# Antibody Fv designs against an NTF2 family protein from Paracoccaceae

The target is a nuclear transport factor 2 (NTF2) family protein from Paracoccaceae, or possibly one domain of it. The site spans several strands, neighboring loops and a helix.

Target sequence: MQYSEVIAQMKRRADCLLRGDLDNLVKEYVFPFPVDLLSTRLVVCNPEDGRAMLDLQRKSLIERGVTTLHPEVTAIDLPRTGRLRIWVDWHEMAPTQDAVRVSSAVYYCSVHGGQLKFEMINYVRLSMPEMQPQFAALALSA

The binder is an antibody Fv with a heavy chain (HC) and a light chain (LC), each numbered sequentially. Residues without a chain label belong to the target. All structures and binding effects here come from computation, not experiment.

Starting design: VH: DVQLQESGPGLVKPSQSLSLTCTVTGYSDISDDNWNWIRQFPGNELEWMGYISPYDFTNYNPSLKSRISITRDTSKNQFFLQLNPVTTEDTATYYCARLDGDTGILAYWGQGTLVTVSA VL: DIKMTQSPSLMSASPGEKVTMTCSASSSVMNVYWYQQKPRSSPKPWIYLTSKLASGVPARFSGSGSGTSYSLTISSMEAEDAATYYCQQMLQLPWTFGAGTKLEIK

The predicted pose of the binder on its target:
């Protein structure tokens, strides 16, 4: 899978998230789906829970006035055939804020028919680290 | 229908290695699913030990630290548990199980195999 | 680790009685999963996503709850329902089970 195809899929996913097209996003996860939130490891075991967590993330972005979520792909690693790791810095663009907030994540992926399937996310930097417990609680408050 | 069968030695000495095999039948390719080991102690307490998911991604119970390894052989439709070293506290019935990714439940279990660890 | 506490550890019910057992988590979980186990048998999936019945489970069973407090209910006890029931959380690794509620027929 080419670097430009990875970037294009990450951009499409950001657009789907903000406009609320969550069903297409959920299809791209492999369950159970671990999410490392710095010191906390959560597991999303099914698509219903996956959709709920994405919707909470989307609502938080909208409440903060984010209009664009820009993915900067900083590295790609190919540890074996059919697998890759993707380092992404997510830039939150909000017209009402002076500074751009950034989250950094590592995506663990497989490739099926030219499409990425996401098997795990490791967030290595959160845009609002002081709210990490609240993000975990929001993800759990279904 | 999918069936799982555990096999391996029923008796292991302390400080040695426990090796178990889960053989999967009625399923064409185990590389596409999530496969688990669970054990049940002589007081009926259940403990999730770990899983292997597509492309050899693994997660283990921290209580087992570096003693556990889960691997697979897709050509034989088998996956394996290795626990090394063992103590008498590892005496339990060992189950293999497949997680259903649509429901999130451990949907298919083997019949279990008792492993006794004693001198 | 999230500790799952089941209560009571042992209970009895006559045919036709309503049965309720509880499962409480040491911190909030999104859903609870229930398994039925009879002697000399492996656990069987029973209730998933808190309230949904696994294939083949009789309609007299139901599950409910949210946050840290969950329950399994049998609307009318049958002799075949005598078993041990385990709850499980699958949100945070390690996945953990309750100690079980043993249900006996009177």
């Amino acid at each position: 899978m080419q670097y430009s195809e990875v970037i294009a899929q990450m951009k499409r996913r950001a657009d789907c998230l903000l406009r609320g097209d969550l069903d297409n996003l959920v299809k791209e996860y492999v369950f159970p789906f671990p999410v490392d939130l710095l010191s906390t490891r959560l597991v999303v075991c099914n698509p219903e829970d996956g959709r709920a967590m994405l919707d909470l993330q989307r609502k938080s972005l909208i409440e903060r006035g984010v209009t664009t979520l820009h993915p900067e792909v900083t590295a790609i690693d190919l540890p074996r055939t059919g697998r890759l790791r993707i380092w992404v810095d997510w830039h939150e663009m909000a017209p009402t804020q002076d500074a751009v907030r950034v989250s950094s994540a590592v995506y663990y992926c497989s490739v099926h028919g030219g499409q990425l399937k996401f098997e795990m996310i490791n967030y290595v930097r959160l845009s609002m680290p002081e709210m990490q417990p609240q993000f975990a609680a929001l993800a759990l408050s279904a | 229908d999918v069936q799982l069968q555990e096999s391996g030695p029923g008796l292991v000495k302390p400080s040695q290695s426990l090796s178990l095999t889960c053989t999967v039948t009625g399923y064409s390719d185990i590389s596409d699913d999530n496969w688990n080991w669970i054990r049940q102690f002589p007081g009926n307490e259940l403990e999730w030990m770990g899983y292997i998911s597509p492309y050899d991604f693994t997660n283990y119970n921290p209580s087992l630290k570096s003693r556990i390894s889960i691997t697979r052989d897709t050509s034989k439709n088998q996956f394996f548990l290795q626990l090394n070293p063992v103590t008498t506290e590892d005496t339990a019935t060992y189950y293999c199980a497949r997680l259903d990714g649509d429901t999130g439940i451990l949907a298919y279990w083997g019949q279990g195999t008792l492993v006794t660890v004693s001198a | 680790d999230i500790k799952m506490t089941q209560s009571p550890s042992l209970m009895s019910a006559s045919p036709g009685e309503k049965v309720t057992m509880t499962c409480s988590a040491s911190s909030s979980v999104m859903n609870v999963y229930w398994y039925q186990q009879k002697p000399r048998s492996s656990p069987k999936p029973w209730i998933y996503l808190t309230s949904k019945l696994a294939s083949g489970v009789p309609a007299r069973f139901s599950g409910s709850g949210s946050g840290t407090s969950y329950s399994l209910t049998i609307s009318s006890m049958e002799a075949e329902d005598a078993a041990t029931y385990y709850c499980q959380q699958m949100l945070q690794l390690p996945w953990t089970f309750g100690a079980g509620t043993k249900l006996e027929i009177k």

## Design 1

HC Y55D + HC G104T underperforms the starting design in silico. In CDR-H2, HC Tyr55 packs against Arg83, Ser110 and His112 and hydrogen-bonds to Arg83 and His112, while HC Gly104 in CDR-H3 only grazes Cys45 and Asn46. The variant has no reliable modelled pose, so its contacts cannot explain the result.

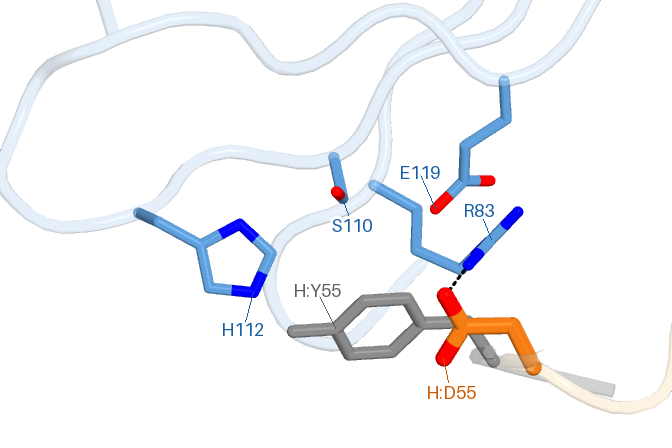
HC Y55D with Arg83, Ser110 and His112, showing the old side chain in gray, the new one in orange and target residues in blue. Here and below, any dashes link polar atoms that lie close in one sampled model; the text goes by what most predictions agree on, which may be fewer bonds.

## Design 2

HC F57M + HC G104V is disfavored by the calculation. HC Phe57 in CDR-H2 originally rests against Pro34 and Met120, but the variant again cannot be placed reliably. Both designs so far put a β-branched residue at HC 104, which may need glycine's small size or flexibility. The starting design remains the running best.

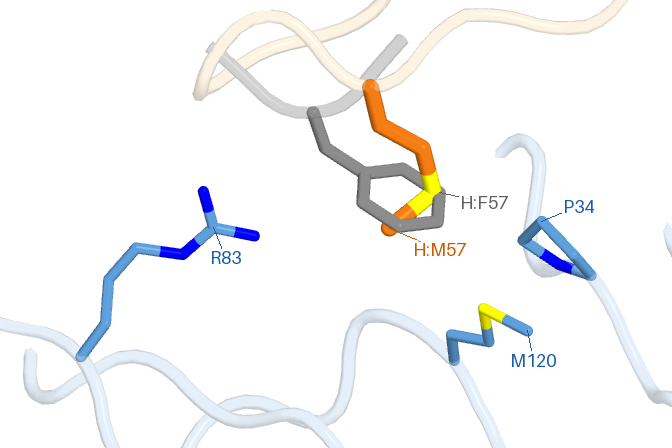
HC F57M with Pro34, Arg83 and Met120.

## Design 3

With HC Y55E + HC N59D, predicted affinity increases sharply, and this becomes the running best. In CDR-H2, HC Asp59 replaces a hydrogen bond to Arg41 with packing and a salt bridge, a plausible source of the gain. HC Glu55 trades the tyrosine's contacts for a backbone hydrogen bond to Arg80 and sits against the like-charged Glu119. Elsewhere, LC Met30 reaches Met53, while HC Tyr51 and LC Trp95 leave Pro32.

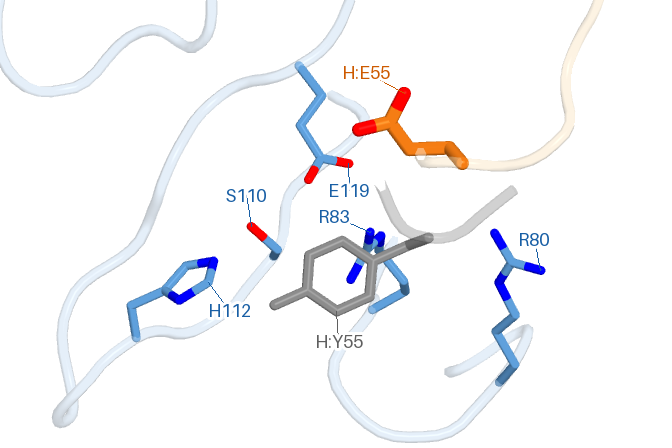
HC Y55E with Arg80, Arg83, His112 and Glu119.

## Design 4

HC E55P + LC M30L outperforms the running best in silico and replaces it. HC Pro55 packs against Arg83, giving up the Arg80 bond but removing the acid beside Glu119. In CDR-L1, LC Leu30 keeps Asp49 and Met53 and adds Leu138, while HC Leu99 gains Cys45. Charge relief and better nonpolar packing could each contribute.

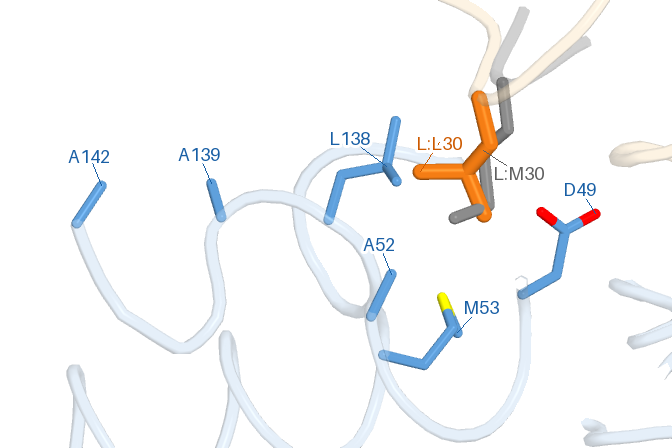
LC M30L with Asp49, Met53 and Leu138.

## Design 5

LC L30R + LC Q92I is expected to hurt binding badly. LC Arg30 forms a salt bridge with Asp49 and touches Ala142, but abandons Met53 and Leu138. In CDR-L3, LC Ile92 keeps Leu42 and loses Thr40. The LC Tyr33 hydrogen bond to Asp49 also disappears, as does packing by LC Leu49 and HC Leu99. The new charge pair apparently cannot offset these losses.

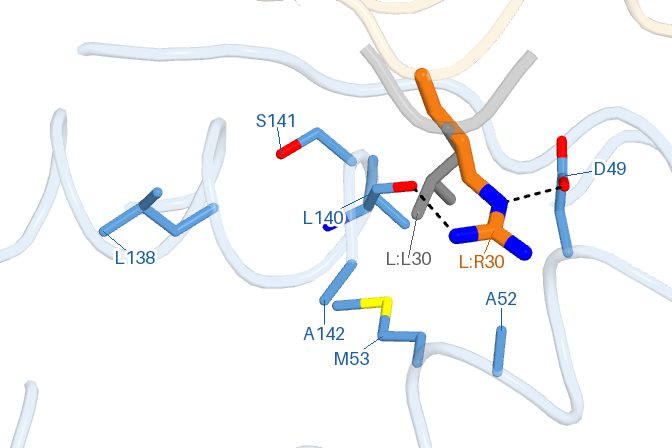
LC L30R with Asp49, Met53, Leu138 and Ala142.

## Design 6

The calculation strongly disfavors HC G101S + LC L93F. HC Ser101 in CDR-H3 packs against Phe31, which glycine only brushed. LC Phe93 in CDR-L3 still covers Arg41 and Val43 but loses leucine's backbone hydrogen bond to Arg41. Contacts with Cys45, Met53 and Asp49 are lost elsewhere, suggesting that added bulk shifts the interface.

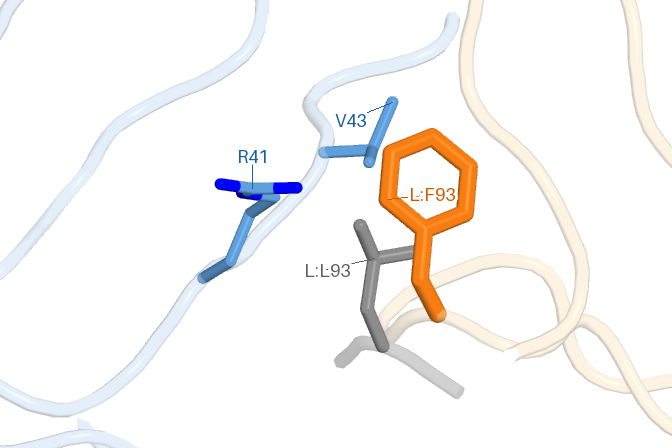
LC L93F with Arg41 and Val43.

## Design 7

HC N34L + LC Q92Y leaves predicted affinity about the same and is not carried forward. HC Leu34 in CDR-H1 meets Pro32 as asparagine did, and LC Tyr92 retains glutamine's contacts with Thr40 and Leu42. LC Leu30 picks up Ala52. Both substituted positions seem to allow some variety when packing is preserved.

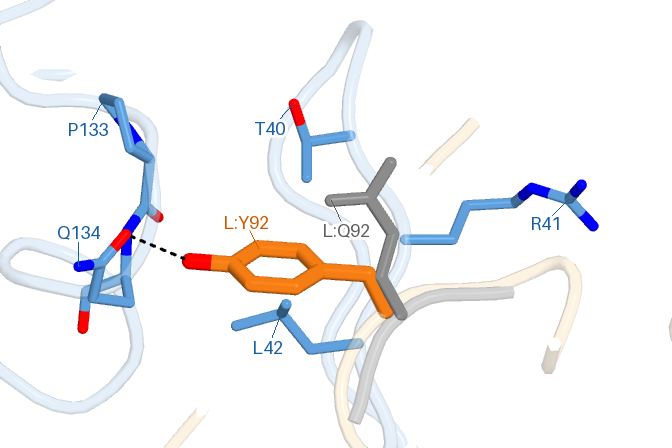
LC Q92Y with Thr40, Arg41 and Leu42.

## Design 8

Predicted affinity decreases steeply with HC N34G + LC L30I. Lacking a side chain, HC Gly34 hardly reaches Pro32. LC Ile30, branched closer to the backbone than leucine, loses Met53 and only skims Asp49 and Leu138. New packing by HC Ser53 on Pro32 and HC Phe57 on Glu119 does not appear to compensate.

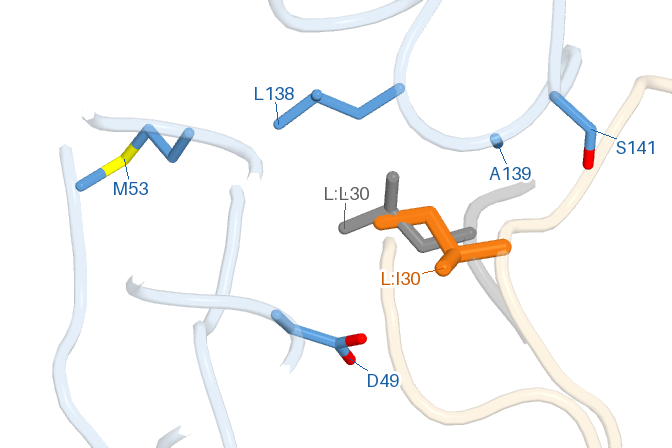
LC L30I with Asp49, Met53 and Leu138.

## Design 9

HC D59Y + HC L99I performs about as well as the running best in silico and is set aside. HC Tyr59 gives up the Arg41 salt bridge but packs against both Arg41 and Pro34. In CDR-H3, HC Ile99 contacts Pro32 where leucine met Cys45. Aromatic packing may be able to stand in for the charge pair.

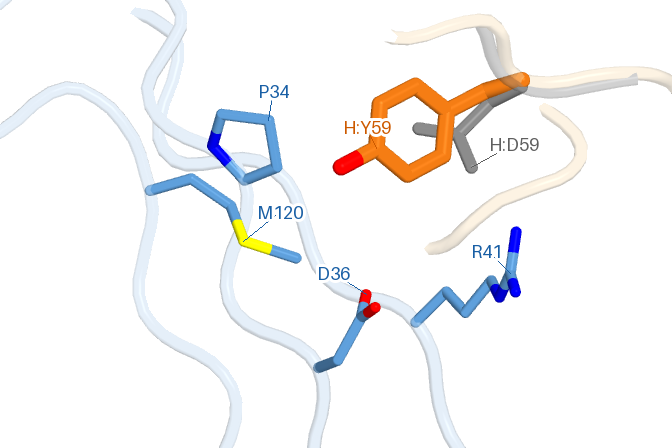
HC D59Y with Pro34 and Arg41.

## Design 10

HC N34F + HC F57Y is favored by the calculation and becomes the running best. HC Phe34 spans Pro32 and Pro34, whereas asparagine reached only Pro32; proline rings are good partners for an aromatic face. HC Tyr57 keeps the contacts that phenylalanine now makes with Tyr108 and Met120. HC Leu99 loses Cys45.

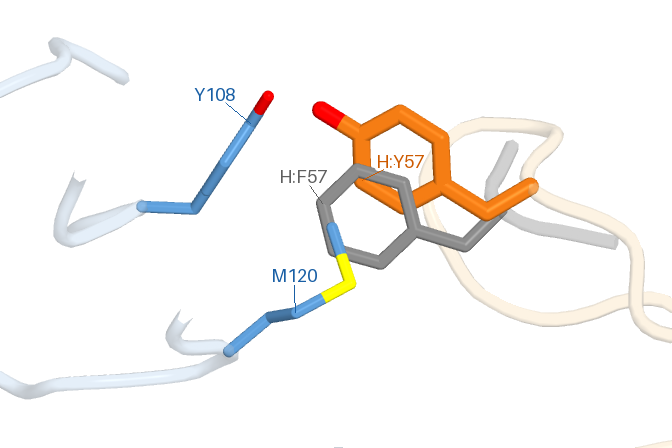
HC F57Y with Tyr108 and Met120.

## Design 11

HC Y57F + HC T103S makes little difference to predicted affinity, so the running best stands. Either ring at HC 57 packs against Tyr108 and Met120, and either residue at HC 103 in CDR-H3 scarcely meets Asn46. The tyrosine hydroxyl looks dispensable, hinting that HC Phe34 drives the previous gain, though it is never tested alone.

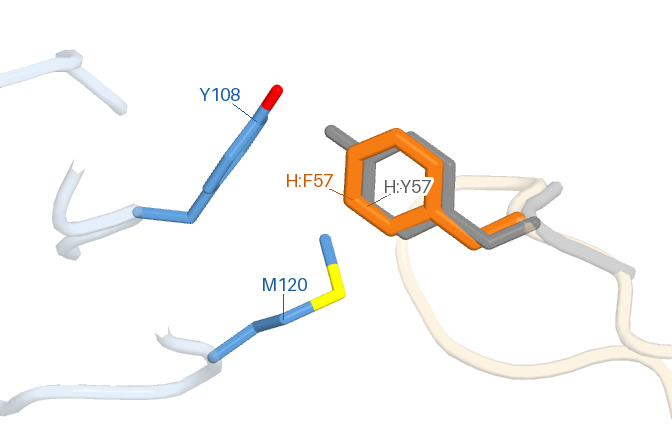
HC Y57F with Tyr108 and Met120.

## Design 12

HC P54F + HC P55I is neutral in the calculation and is not kept. Both CDR-H2 prolines lie at the fringe of Arg83 in the running best. HC Phe54 reaches Val30 and Glu119, while HC Ile55 packs against Arg83 and makes a backbone hydrogen bond to Arg80. The added contacts bring no predicted benefit, perhaps because the loop loses proline's rigidity.

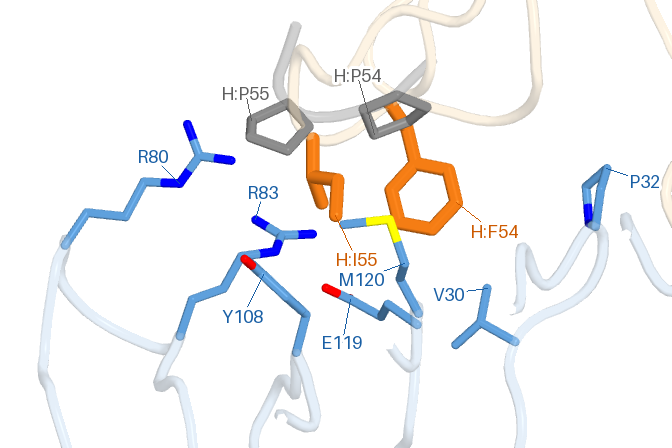
HC P54F + HC P55I with Val30, Arg80, Arg83 and Glu119.

## Design 13

HC Y57R + LC L49F underperforms by a wide margin in silico. HC Arg57 leaves Tyr108 and Met120 for a salt bridge with Glu119, close to the like-charged Arg83. LC Phe49 in CDR-L2 keeps leucine's contacts with Asn46 and Glu48, but the LC Lys52 salt bridge to Glu48 breaks. Packing by HC Tyr51 on Val43 and HC Asp59 on Arg41 also goes. Either substitution could be responsible.

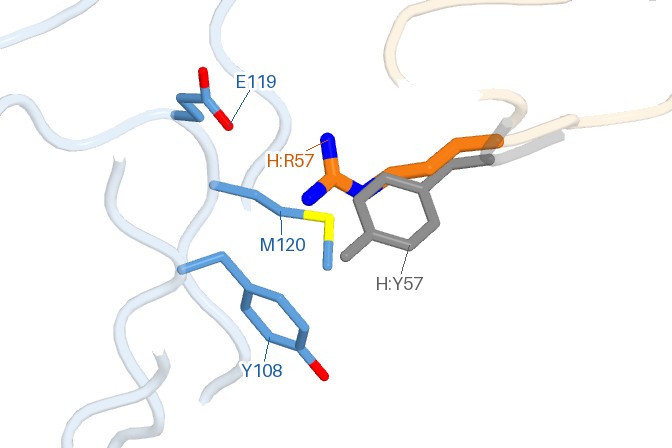
HC Y57R with Tyr108, Glu119 and Met120.

## Design 14

HC Y51T + LC L93I brings a large decrease in predicted affinity. In CDR-H2, HC Tyr51 packs against Val43, whereas the shorter threonine makes no lasting target contact. LC Ile93 preserves leucine's packing and backbone bond, and LC Leu91 gains Leu42. Losing the tyrosine is the likelier cause, although β-branching at LC 93 may also matter.

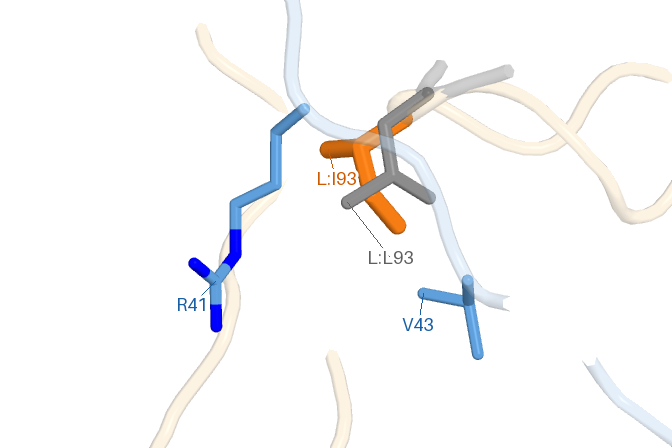
LC L93I with Arg41 and Val43.

## Design 15

LC L49W + LC K52F is expected to hurt considerably. LC Trp49 contacts Asn46 and Glu48 just as leucine does. Next to it in CDR-L2, LC Phe52 cannot replace lysine's salt bridge with Glu48 and has no stable target partner. Losing that charge pair is the most direct explanation.

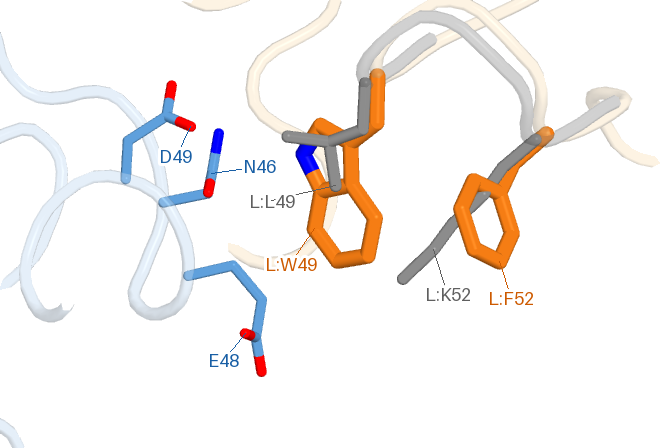
LC L49W + LC K52F with Asn46, Glu48 and Asp49.

## Design 16

LC L30Y + LC L49F is heavily disfavored by the calculation. LC Tyr30 retains Asp49 and Met53 and adds Ala139, while LC Leu91 gains Leu42. LC Phe49 keeps Asn46 but loses Glu48, and the LC Lys52 salt bridge breaks again. That bridge is missing from both designs with LC Phe49, suggesting that the ring disturbs it.

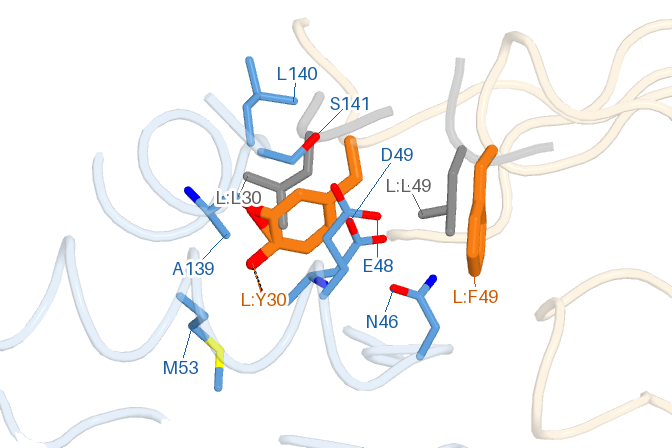
LC L30Y + LC L49F with Asn46, Glu48, Asp49 and Met53.

## The final design

Design 10 is the best overall, with a confidently modelled interface and far higher predicted affinity than the start. It carries HC N34F + HC Y55P + HC F57Y + HC N59D + LC M30L.

Final design: VH: DVQLQESGPGLVKPSQSLSLTCTVTGYSDISDDFWNWIRQFPGNELEWMGYISPPDYTDYNPSLKSRISITRDTSKNQFFLQLNPVTTEDTATYYCARLDGDTGILAYWGQGTLVTVSA VL: DIKMTQSPSLMSASPGEKVTMTCSASSSVLNVYWYQQKPRSSPKPWIYLTSKLASGVPARFSGSGSGTSYSLTISSMEAEDAATYYCQQMLQLPWTFGAGTKLEIK

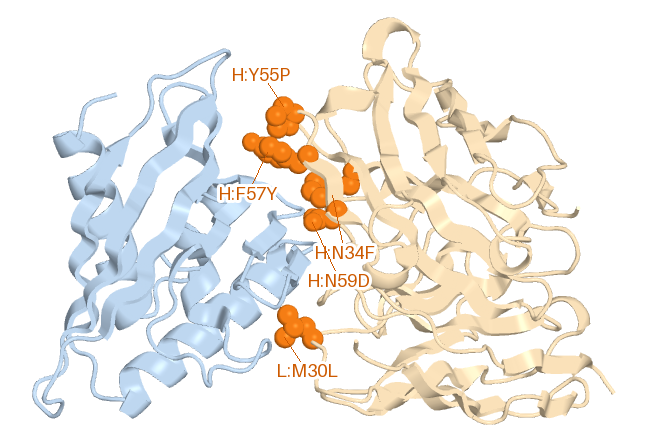
The final complex, with the target in pale blue, the binder in pale orange and side chains that differ from the start as orange spheres.

## What the predictions favor

Because substitutions come in pairs, these preferences are inferences. On the HC, the predictions favor aromatic rings: Phe34 over the target's Pro32 and Pro34, Tyr51 against Val43, and tyrosine or phenylalanine at HC 57 against Tyr108 and Met120. Arg41 suits aspartate at HC 59, with tyrosine a possible alternative. HC 55 appears content with proline or isoleucine.

On the LC, Leu91 and Leu93 form backbone hydrogen bonds with the target strand at Val43 and Arg41, while LC Met90 and LC Trp95 cover Cys45. The helix favors leucine at LC 30 against Met53 and a positive charge at LC 52 for Glu48, with LC Asn31 and LC Tyr33 hydrogen-bonding to Asp49.

The predictions argue against aromatics at LC 49, replacing LC Leu93, enlarging HC Gly101 or HC Gly104, and shrinking HC 34 or HC 51. They also disfavor arginine at LC 30 or HC 57, where a new salt bridge comes at the cost of nonpolar packing.